Nanobody design against an Arthrobacter Hpt domain-containing protein

The target was an Hpt domain-containing protein from an unclassified Arthrobacter.

Target sequence: MMHRGGQPRLIALGTLLDLSEQMGARTCRQYIGNYLSMWDGRFTRLVQAVEHQDFDAAMDVVLSIKISSHMAGAERLSALASQAQDLVAAYDLAGLRNMVQTIDRCGTETMSFLSASLDVEVSR

Starting nanobody, numbered sequentially along the chain: EVKLVESGGGLVQPGGSLRLSCAASGSTSSILTMGWYRQTPGKQRDLVADIYGGGSIDYGDSVKGRFTISRDNTKNTVYLQMNSLKPEDTAVYYCYGFGRGILFYWGQGTQVTVSS

In silico complex, binder last:
Amino acid sequence: MMHRGGQPRLIALGTLLDLSEQMGARTCRQYIGNYLSMWDGRFTRLVQAVEHQDFDAAMDVVLSIKISSHMAGAERLSALASQAQDLVAAYDLAGLRNMVQTIDRCGTETMSFLSASLDVEVSR
Amino acid sequence: EVKLVESGGGLVQPGGSLRLSCAASGSTSSILTMGWYRQTPGKQRDLVADIYGGGSIDYGDSVKGRFTISRDNTKNTVYLQMNSLKPEDTAVYYCYGFGRGILFYWGQGTQVTVSS
């Protein structure tokens, strides 16, 4: 889903607005906080799956990243995970290794923005 | 607390231009993004444009190329230059801010009407 104007937005603030209106601000912050807290684990699982050429594990974590990112409004990361999904389905190991680096950069930028959006300390 | 005050709406003929302003006051250091939504009665609000603290800008597809958002950091003010206006741009335009705590702040809205 990257046809118009290049890559998707990093964060679709409209998604966050809808979440906040639907579940309340406190619950929305908890959801985003949980999303943030799971990122290191998800990315580590992706790296390990690709390193071990475990395409079943890679598919599981790529879908986890794609769906959870979409629900949190992280549209660029979700779109990259969708591209990674296609690479996993094609058993394209070289493409996956390149995509992992792109996902790392986008994920770092995404989590930095979401951390700043929460009323919590970003770094320790 | 953050307060947003819009100005610049009005009636204009198709093809015309308007410039909207939104001044933020109060706890403005908590604002991460400012921008504009618009809403026609009975429809969902529609993103017009927003500008992030780092300078990144997003536009809604229907206004890209015709509208320009800009910011004056010394005045905590964002501007929306609207050119080549069309009847479908008729709406109430709301300034919004997004800030720490996943909080959204809204102005009162300013009517823009594009009609011959």
């Amino acid at each position: 889903m990257m046809h118009r104007g290049g890559q998707p937005r990093l964060i679709a603030l409209g998604t966050l607005l809808d979440l906040s209106e639907q579940m309340g601000a406190r619950t929305c912050r908890q959801y985003i906080g949980n999303y943030l807290s799971m990122w290191d684990g998800r990315f580590t699982r992706l790296v390990q799956a690709v390193e071990h050429q475990d395409f079943d594990a890679a598919m599981d974590v790529v879908l986890s990243i794609k769906i959870s990112s979409h629900m949190a409004g992280a549209e660029r990361l979700s779109a990259l995970a969708s591209q990674a999904q296609d690479l996993v389905a094609a058993y394209d190991l070289a493409g996956l290794r390149n995509m992992v680096q792109t996902i790392d950069r986008c994920g770092t930028e995404t989590m930095s923005f979401l951390s700043a959006s929460l009323d919590v300390e970003v770094s320790r | 607390e953050v307060k947003l005050v819009e100005s610049g709406g009005g009636l204009v003929q198709p093809g015309g231009s308007l410039r909207l302003s939104c001044a933020a006051s109060g706890s403005t250091s908590s604002i991460l993004t400012m921008g504009w939504y618009r809403q026609t009665p009975g429809k969902q609000r529609d993103l017009v444009a927003d500008i992030y603290g780092g300078g990144s800008i997003d536009y809604g597809d229907s206004v890209k190329g015709r509208f320009t958002i800009s910011r004056d950091n010394t005045k905590n003010t964002v501007y929306l230059q609207m050119n080549s206006l069309k009847p479908e741009d008729t709406a109430v335009y709301y300034c919004y801010g997004f800030g720490r705590g996943i909080l959204f702040y809204w102005g009162q809205g300013t009517q823009v009407t594009v009609s011959s």

All structures and binding outcomes here were computed rather than measured.

The first step assessed F104L, in the binder's CDR3, and the variant was predicted to bind less strongly than the starting design. The phenylalanine had rested against target L16 and L17, whereas leucine reached only L17. The pose shifted, and binder R45 lost its contacts with target L17 and D18. The smaller side chain probably covered this hydrophobic patch less well.

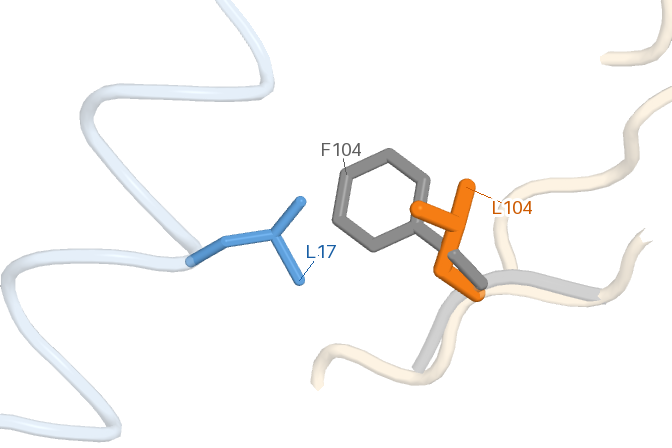
F104L near target L17, with the old binder laid onto the new pose; close-ups show old side chains in gray, new ones in orange and target residues in blue. Here and below, any dashes link polar atoms that lie close in one sampled model; the text goes by what most predictions agree on, which may be fewer bonds.

R100E, also in CDR3, was expected to weaken binding. Both side chains only grazed target A116, S117 and D119, so the contacts did not explain the loss. A negative charge near the acidic D119 may have been unfavorable.

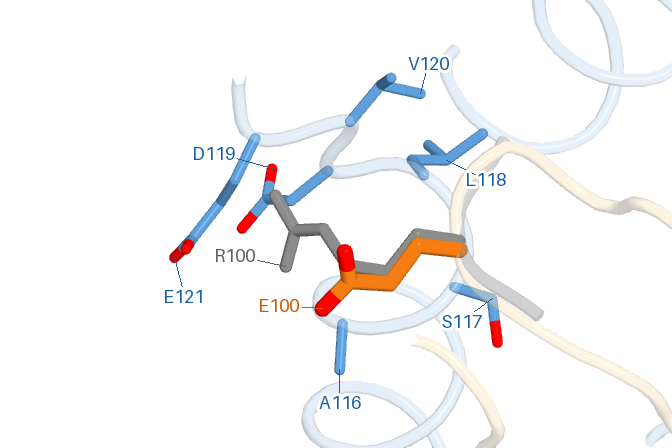
R100E beside target residues A116 to E121.

The next step combined D50S in CDR2 with G99R, G101F and L103F in CDR3, and its predicted binding was judged far worse. Binder G101 had made backbone hydrogen bonds to target R29 and S117, while the other three positions had hardly met the target. The variant could not be placed reliably. Bulky replacements for two glycines may have distorted the loop, but no change was tested alone.

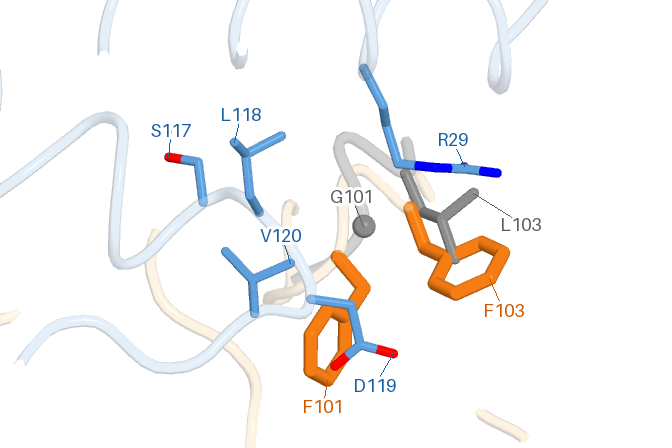
G101F and L103F near target R29 and S117 to V120, with the variant laid onto the earlier pose.

With D50N, the modelled interaction lost strength against the running best. This CDR2 position only brushed target L13 before and after. Elsewhere, binder L47 met target R9, but binder D58 lost its salt bridge to that arginine, so the cost may have been indirect.

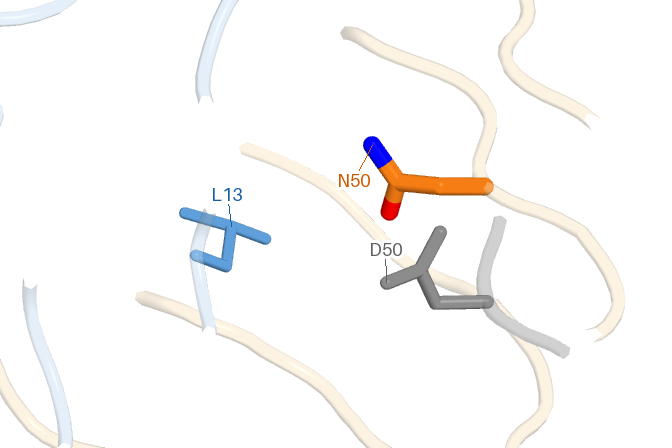
D50N beside target L13.

After I102A, in CDR3, the predicted interface was less stable. Isoleucine had lain against target R29, S117 and L118. Alanine kept the R29 contact and the backbone hydrogen bond to S117 but lost the packing against S117 and L118, which suggested that this site needed a larger hydrophobic side chain.

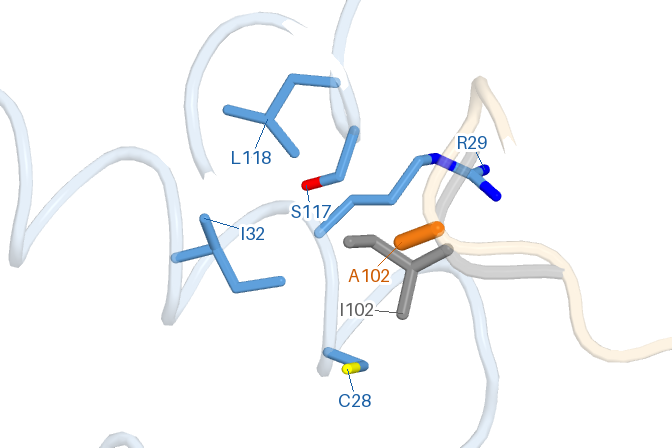
I102A among target C28, R29, I32, S117 and L118.

Y52F, in CDR2, made the nanobody a better predicted binder and became the running best. Phenylalanine kept the ring's contacts with target L13 and F113 while giving up a hydrogen bond to the backbone of target I11. That bond may not have repaid the cost of taking a hydroxyl out of water in such nonpolar surroundings.

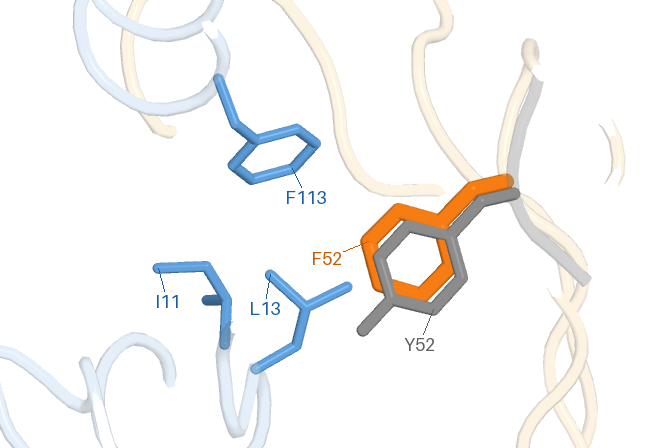
Y52F with target I11, L13 and F113.

T33A in CDR1 and G54D in CDR2 were assessed together, and the variant was predicted to bind more strongly than the running best. Both were carried forward. Alanine loosened the contact that threonine had made with target L13, and aspartate put a negative charge near target E109, where glycine had made no lasting contact. Neither obviously explained the gain.

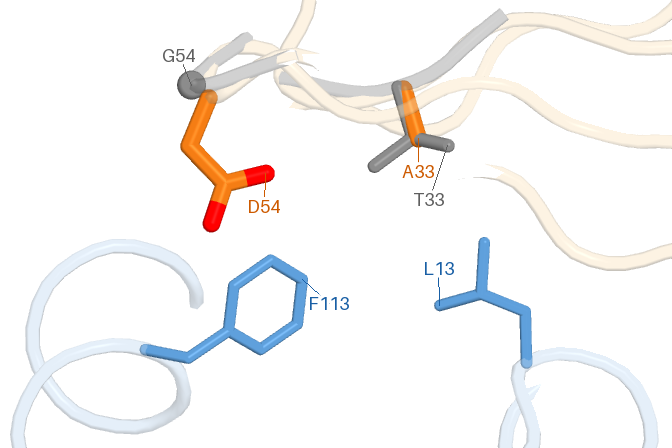
T33A and G54D with target L13 and F113.

The combination of L32I, F52L, F98H and G101A was expected to weaken binding greatly. In CDR1, the new isoleucine added target A116 to its neighbors, while binder L52 and A101 kept their predecessors' contacts. The clearest loss was in CDR3, where F98 had touched target L13, L16, F113 and S117. Histidine retained only the L13 packing and formed a hydrogen bond to S117. Reduced hydrophobic coverage was a plausible cause, though it was not isolated.

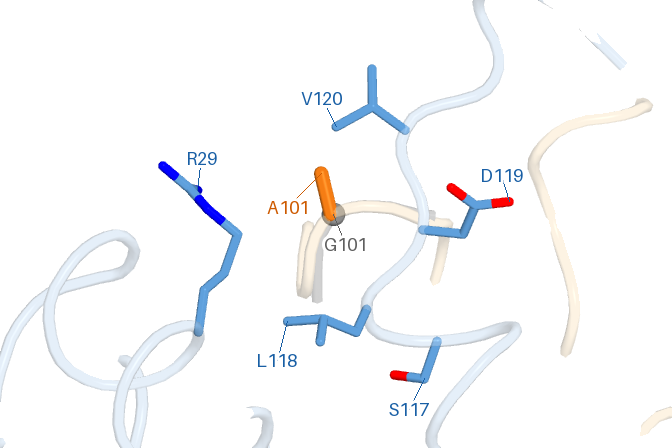
G101A beside target R29 and S117 to V120.

F52Y with L103D was compared with the running best, and its predicted binding was judged worse. Tyrosine restored the hydrogen bond to target I11 and touched target R9, which also gained a salt bridge to binder D50. Binder position 103 had no persistent contact in either form. The result agreed with the earlier preference for F52, although the aspartate could have contributed.

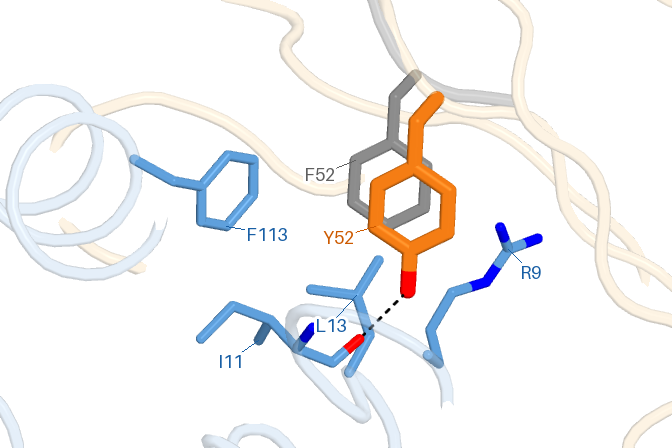
F52Y with target R9, I11, L13 and F113.

The modelled interaction of the F104V variant lost strength against the running best. Like leucine, valine kept target L17 but did not reach L16. A new backbone hydrogen bond from binder I102 to target S20 apparently did not make up for the missing ring.

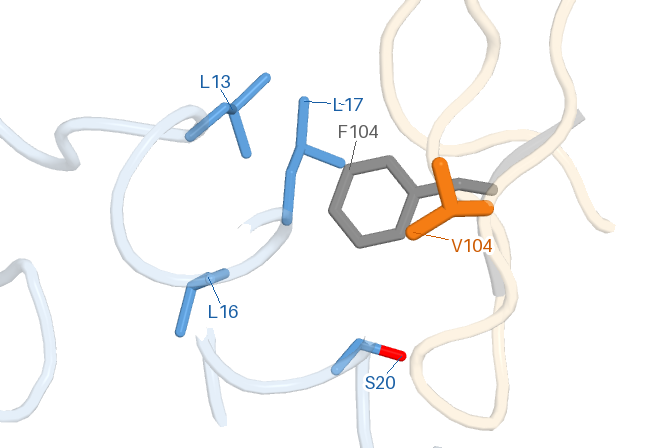
F104V with target L13, L16, L17 and S20.

After D58N, Y96L, F98Y and R100K, the predicted interface was more stable, and this variant became the running best. Binder Y98 kept all of the phenylalanine's packing and added a hydrogen bond to target S117. Binder N58 stayed against target R9, while position 96 lost its contact with target L13 and position 100 lost a salt bridge that had by then formed with target D119. Elsewhere, binder Y37 bonded to the backbone of target G14, binder D50 settled against L13, and binder F104 reached target S20. The added hydroxyl was an appealing explanation, but the credit belonged to the set.

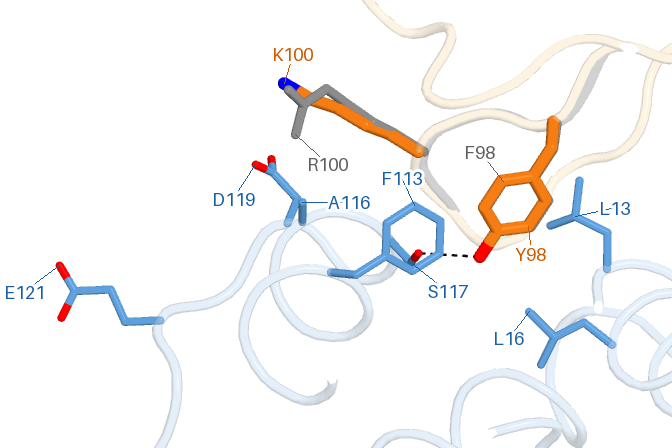
F98Y and R100K with target L13, L16, F113, A116, S117, D119 and E121.

F52Y, Y98Q, K100Y and G101S together made the nanobody a much poorer predicted binder. No reliable pose emerged, so the new contacts were unknown. The changes removed the ring that had spanned target L13, L16, F113 and S117 and replaced the glycine that had bonded to target R29 and S117, either of which could have mattered.

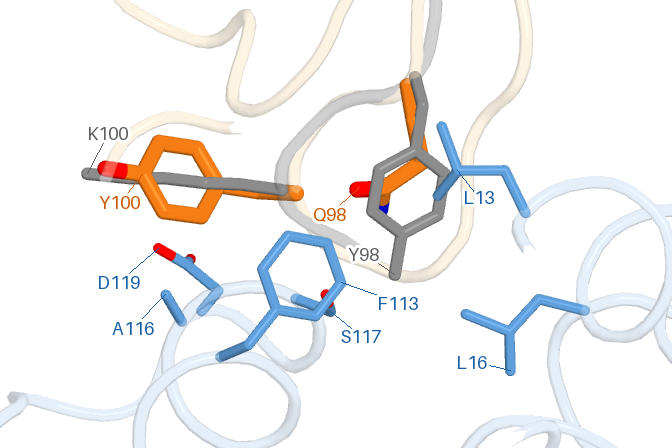
Y98Q and K100Y with target L13, L16, F113, A116, S117 and D119.

The next step assessed I57L, N58Y, Y59F and F104I, and the variant was predicted to bind far less strongly. Binder positions 57 and 59 made no lasting target contact, and Y58 kept target R9 while adding a hydrogen bond to target R76. Binder I104 lost target L16 and S20 and held only L17. This echoed the single changes at 104, though the other changes may have deepened the loss.

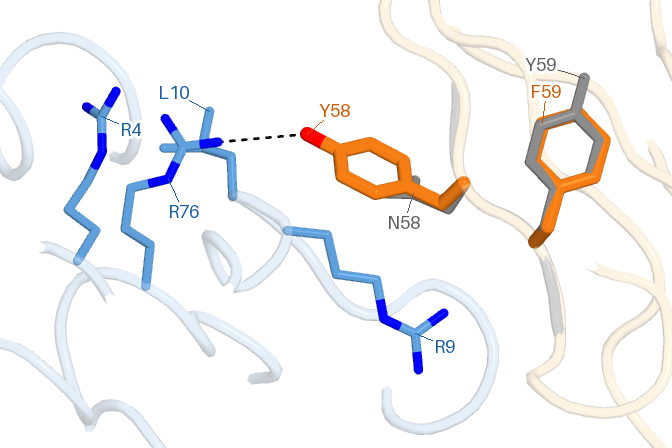
N58Y and Y59F with target R4, R9, L10 and R76.

Combining L32F, F52Y, N58H and G101A was expected to weaken binding sharply. Binder F32 added a contact with target A116, H58 stayed against target R9, and Y52 again bonded to the backbone of target I11. Binder A101 kept its backbone bond to target S117 but lost the one to R29. Tyrosine at 52 and the loss of glycine at 101 were both suspects, but their effects could not be separated.

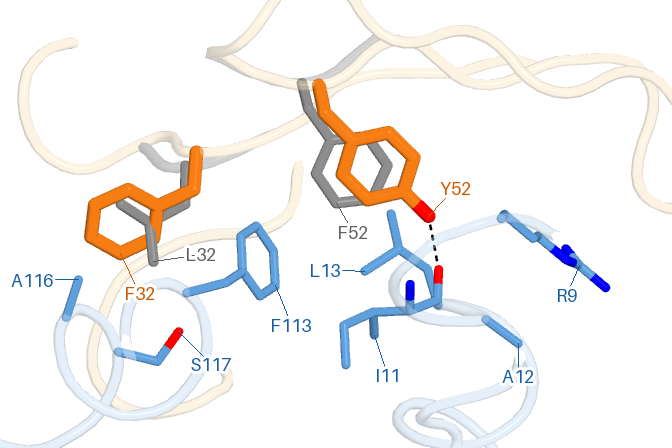
F52Y and L32F with target R9, I11, A12, L13, F113, A116 and S117.

The D54Q and F104R variant was compared with the running best, and its predicted binding was judged far worse. Glutamine removed the like-charge pairing with target E109. Arginine kept target L17 and formed a salt bridge with target D18, but gave up L16 and S20, while binder G101 and I102 both lost target R29. The salt bridge was probably a poor trade for the ring and the loop's other contacts.

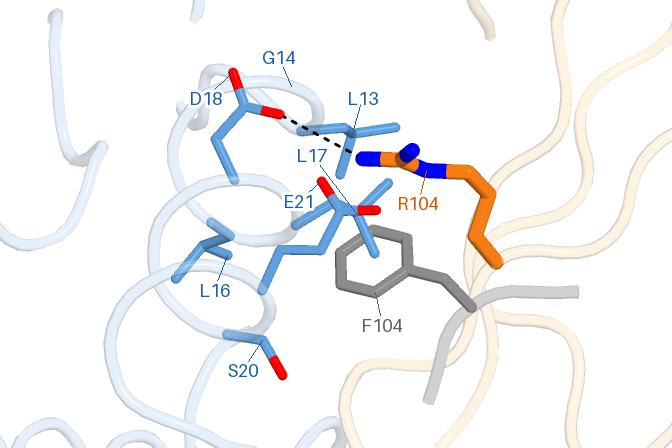
F104R with target L13, G14, L16, L17, D18, S20 and E21.

With F52Y, D54G, Y98F and L103I, the modelled interaction lost a great deal of strength. Binder F98 kept its packing but lacked the hydrogen bond to target S117, and Y52 regained the bond to target I11. Binder G54 and I103 made no stable contact, and F104 lost target S20. Three of these changes reversed ones from earlier gains, which supported those residues as a group without ranking them.

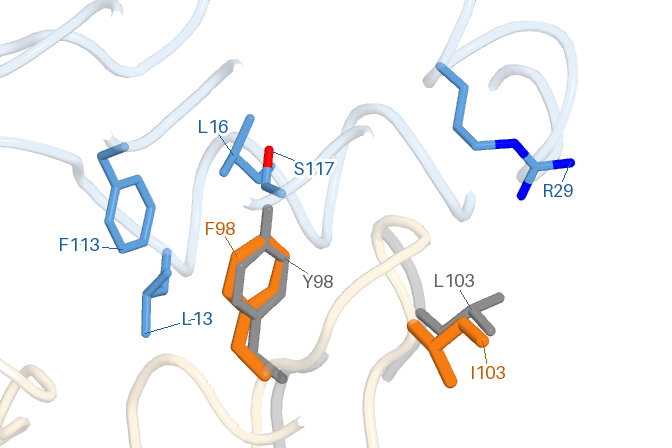
Y98F and L103I with target L13, L16, R29, F113 and S117.

After F52S, G99A, L103H and F104M, the predicted interface was much less stable. Serine lost the ring's contacts with target I11, L13 and F113, and binder positions 99 and 103 lost their faint contacts. Methionine kept target L16 and L17 but not S20. The vacated hydrophobic site at binder position 52 was a likely contributor, although it was not tested alone.

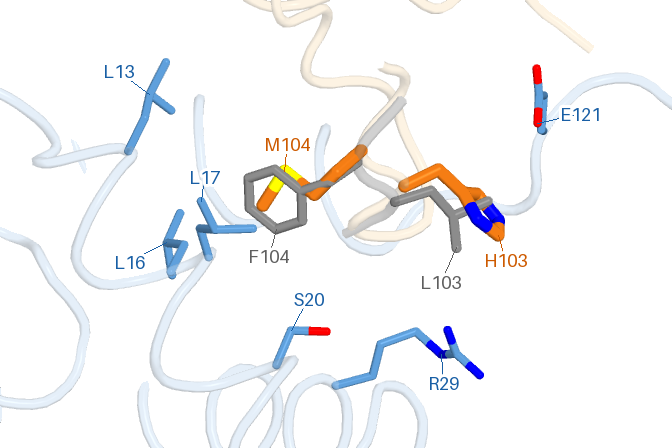
F104M and L103H with target L13, L16, L17, S20, R29 and E121.

The best design overall carried T33A, Y52F, G54D, D58N, Y96L, F98Y and R100K. Its interface was modelled with confidence, and it was predicted to bind far better than the starting nanobody.

Final sequence: EVKLVESGGGLVQPGGSLRLSCAASGSTSSILAMGWYRQTPGKQRDLVADIFGDGSINYGDSVKGRFTISRDNTKNTVYLQMNSLKPEDTAVYYCLGYGKGILFYWGQGTQVTVSS

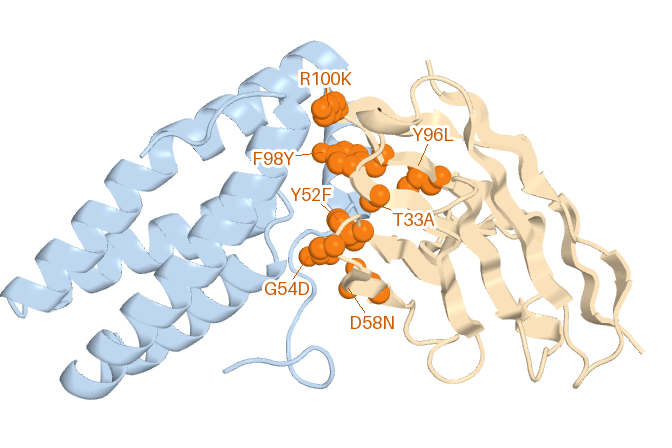
The final complex, with the target in pale blue, the binder in pale orange and side chains that differ from the start as orange spheres.

Overall, the predictions favored aromatic coverage of the target's hydrophobic helical surface. On the binder, that meant phenylalanine rather than tyrosine at 52, against target I11, L13 and F113, and phenylalanine at 104, across target L16, L17 and S20. Position 98 suited a large ring over target L13, L16 and F113, with tyrosine's bond to S117 supported only in combination with other changes. Binder I102 supplied hydrophobic bulk against target R29, I32 and L118, and its backbone joined that of G101 in bonding to target S117. Every variant replacing G101 fared much worse, though always alongside other changes.

The predictions disfavored smaller side chains at binder positions 102 and 104, glutamate at 100 and asparagine at 50. They also disfavored variants that traded hydrophobic packing for a new hydrogen bond or salt bridge.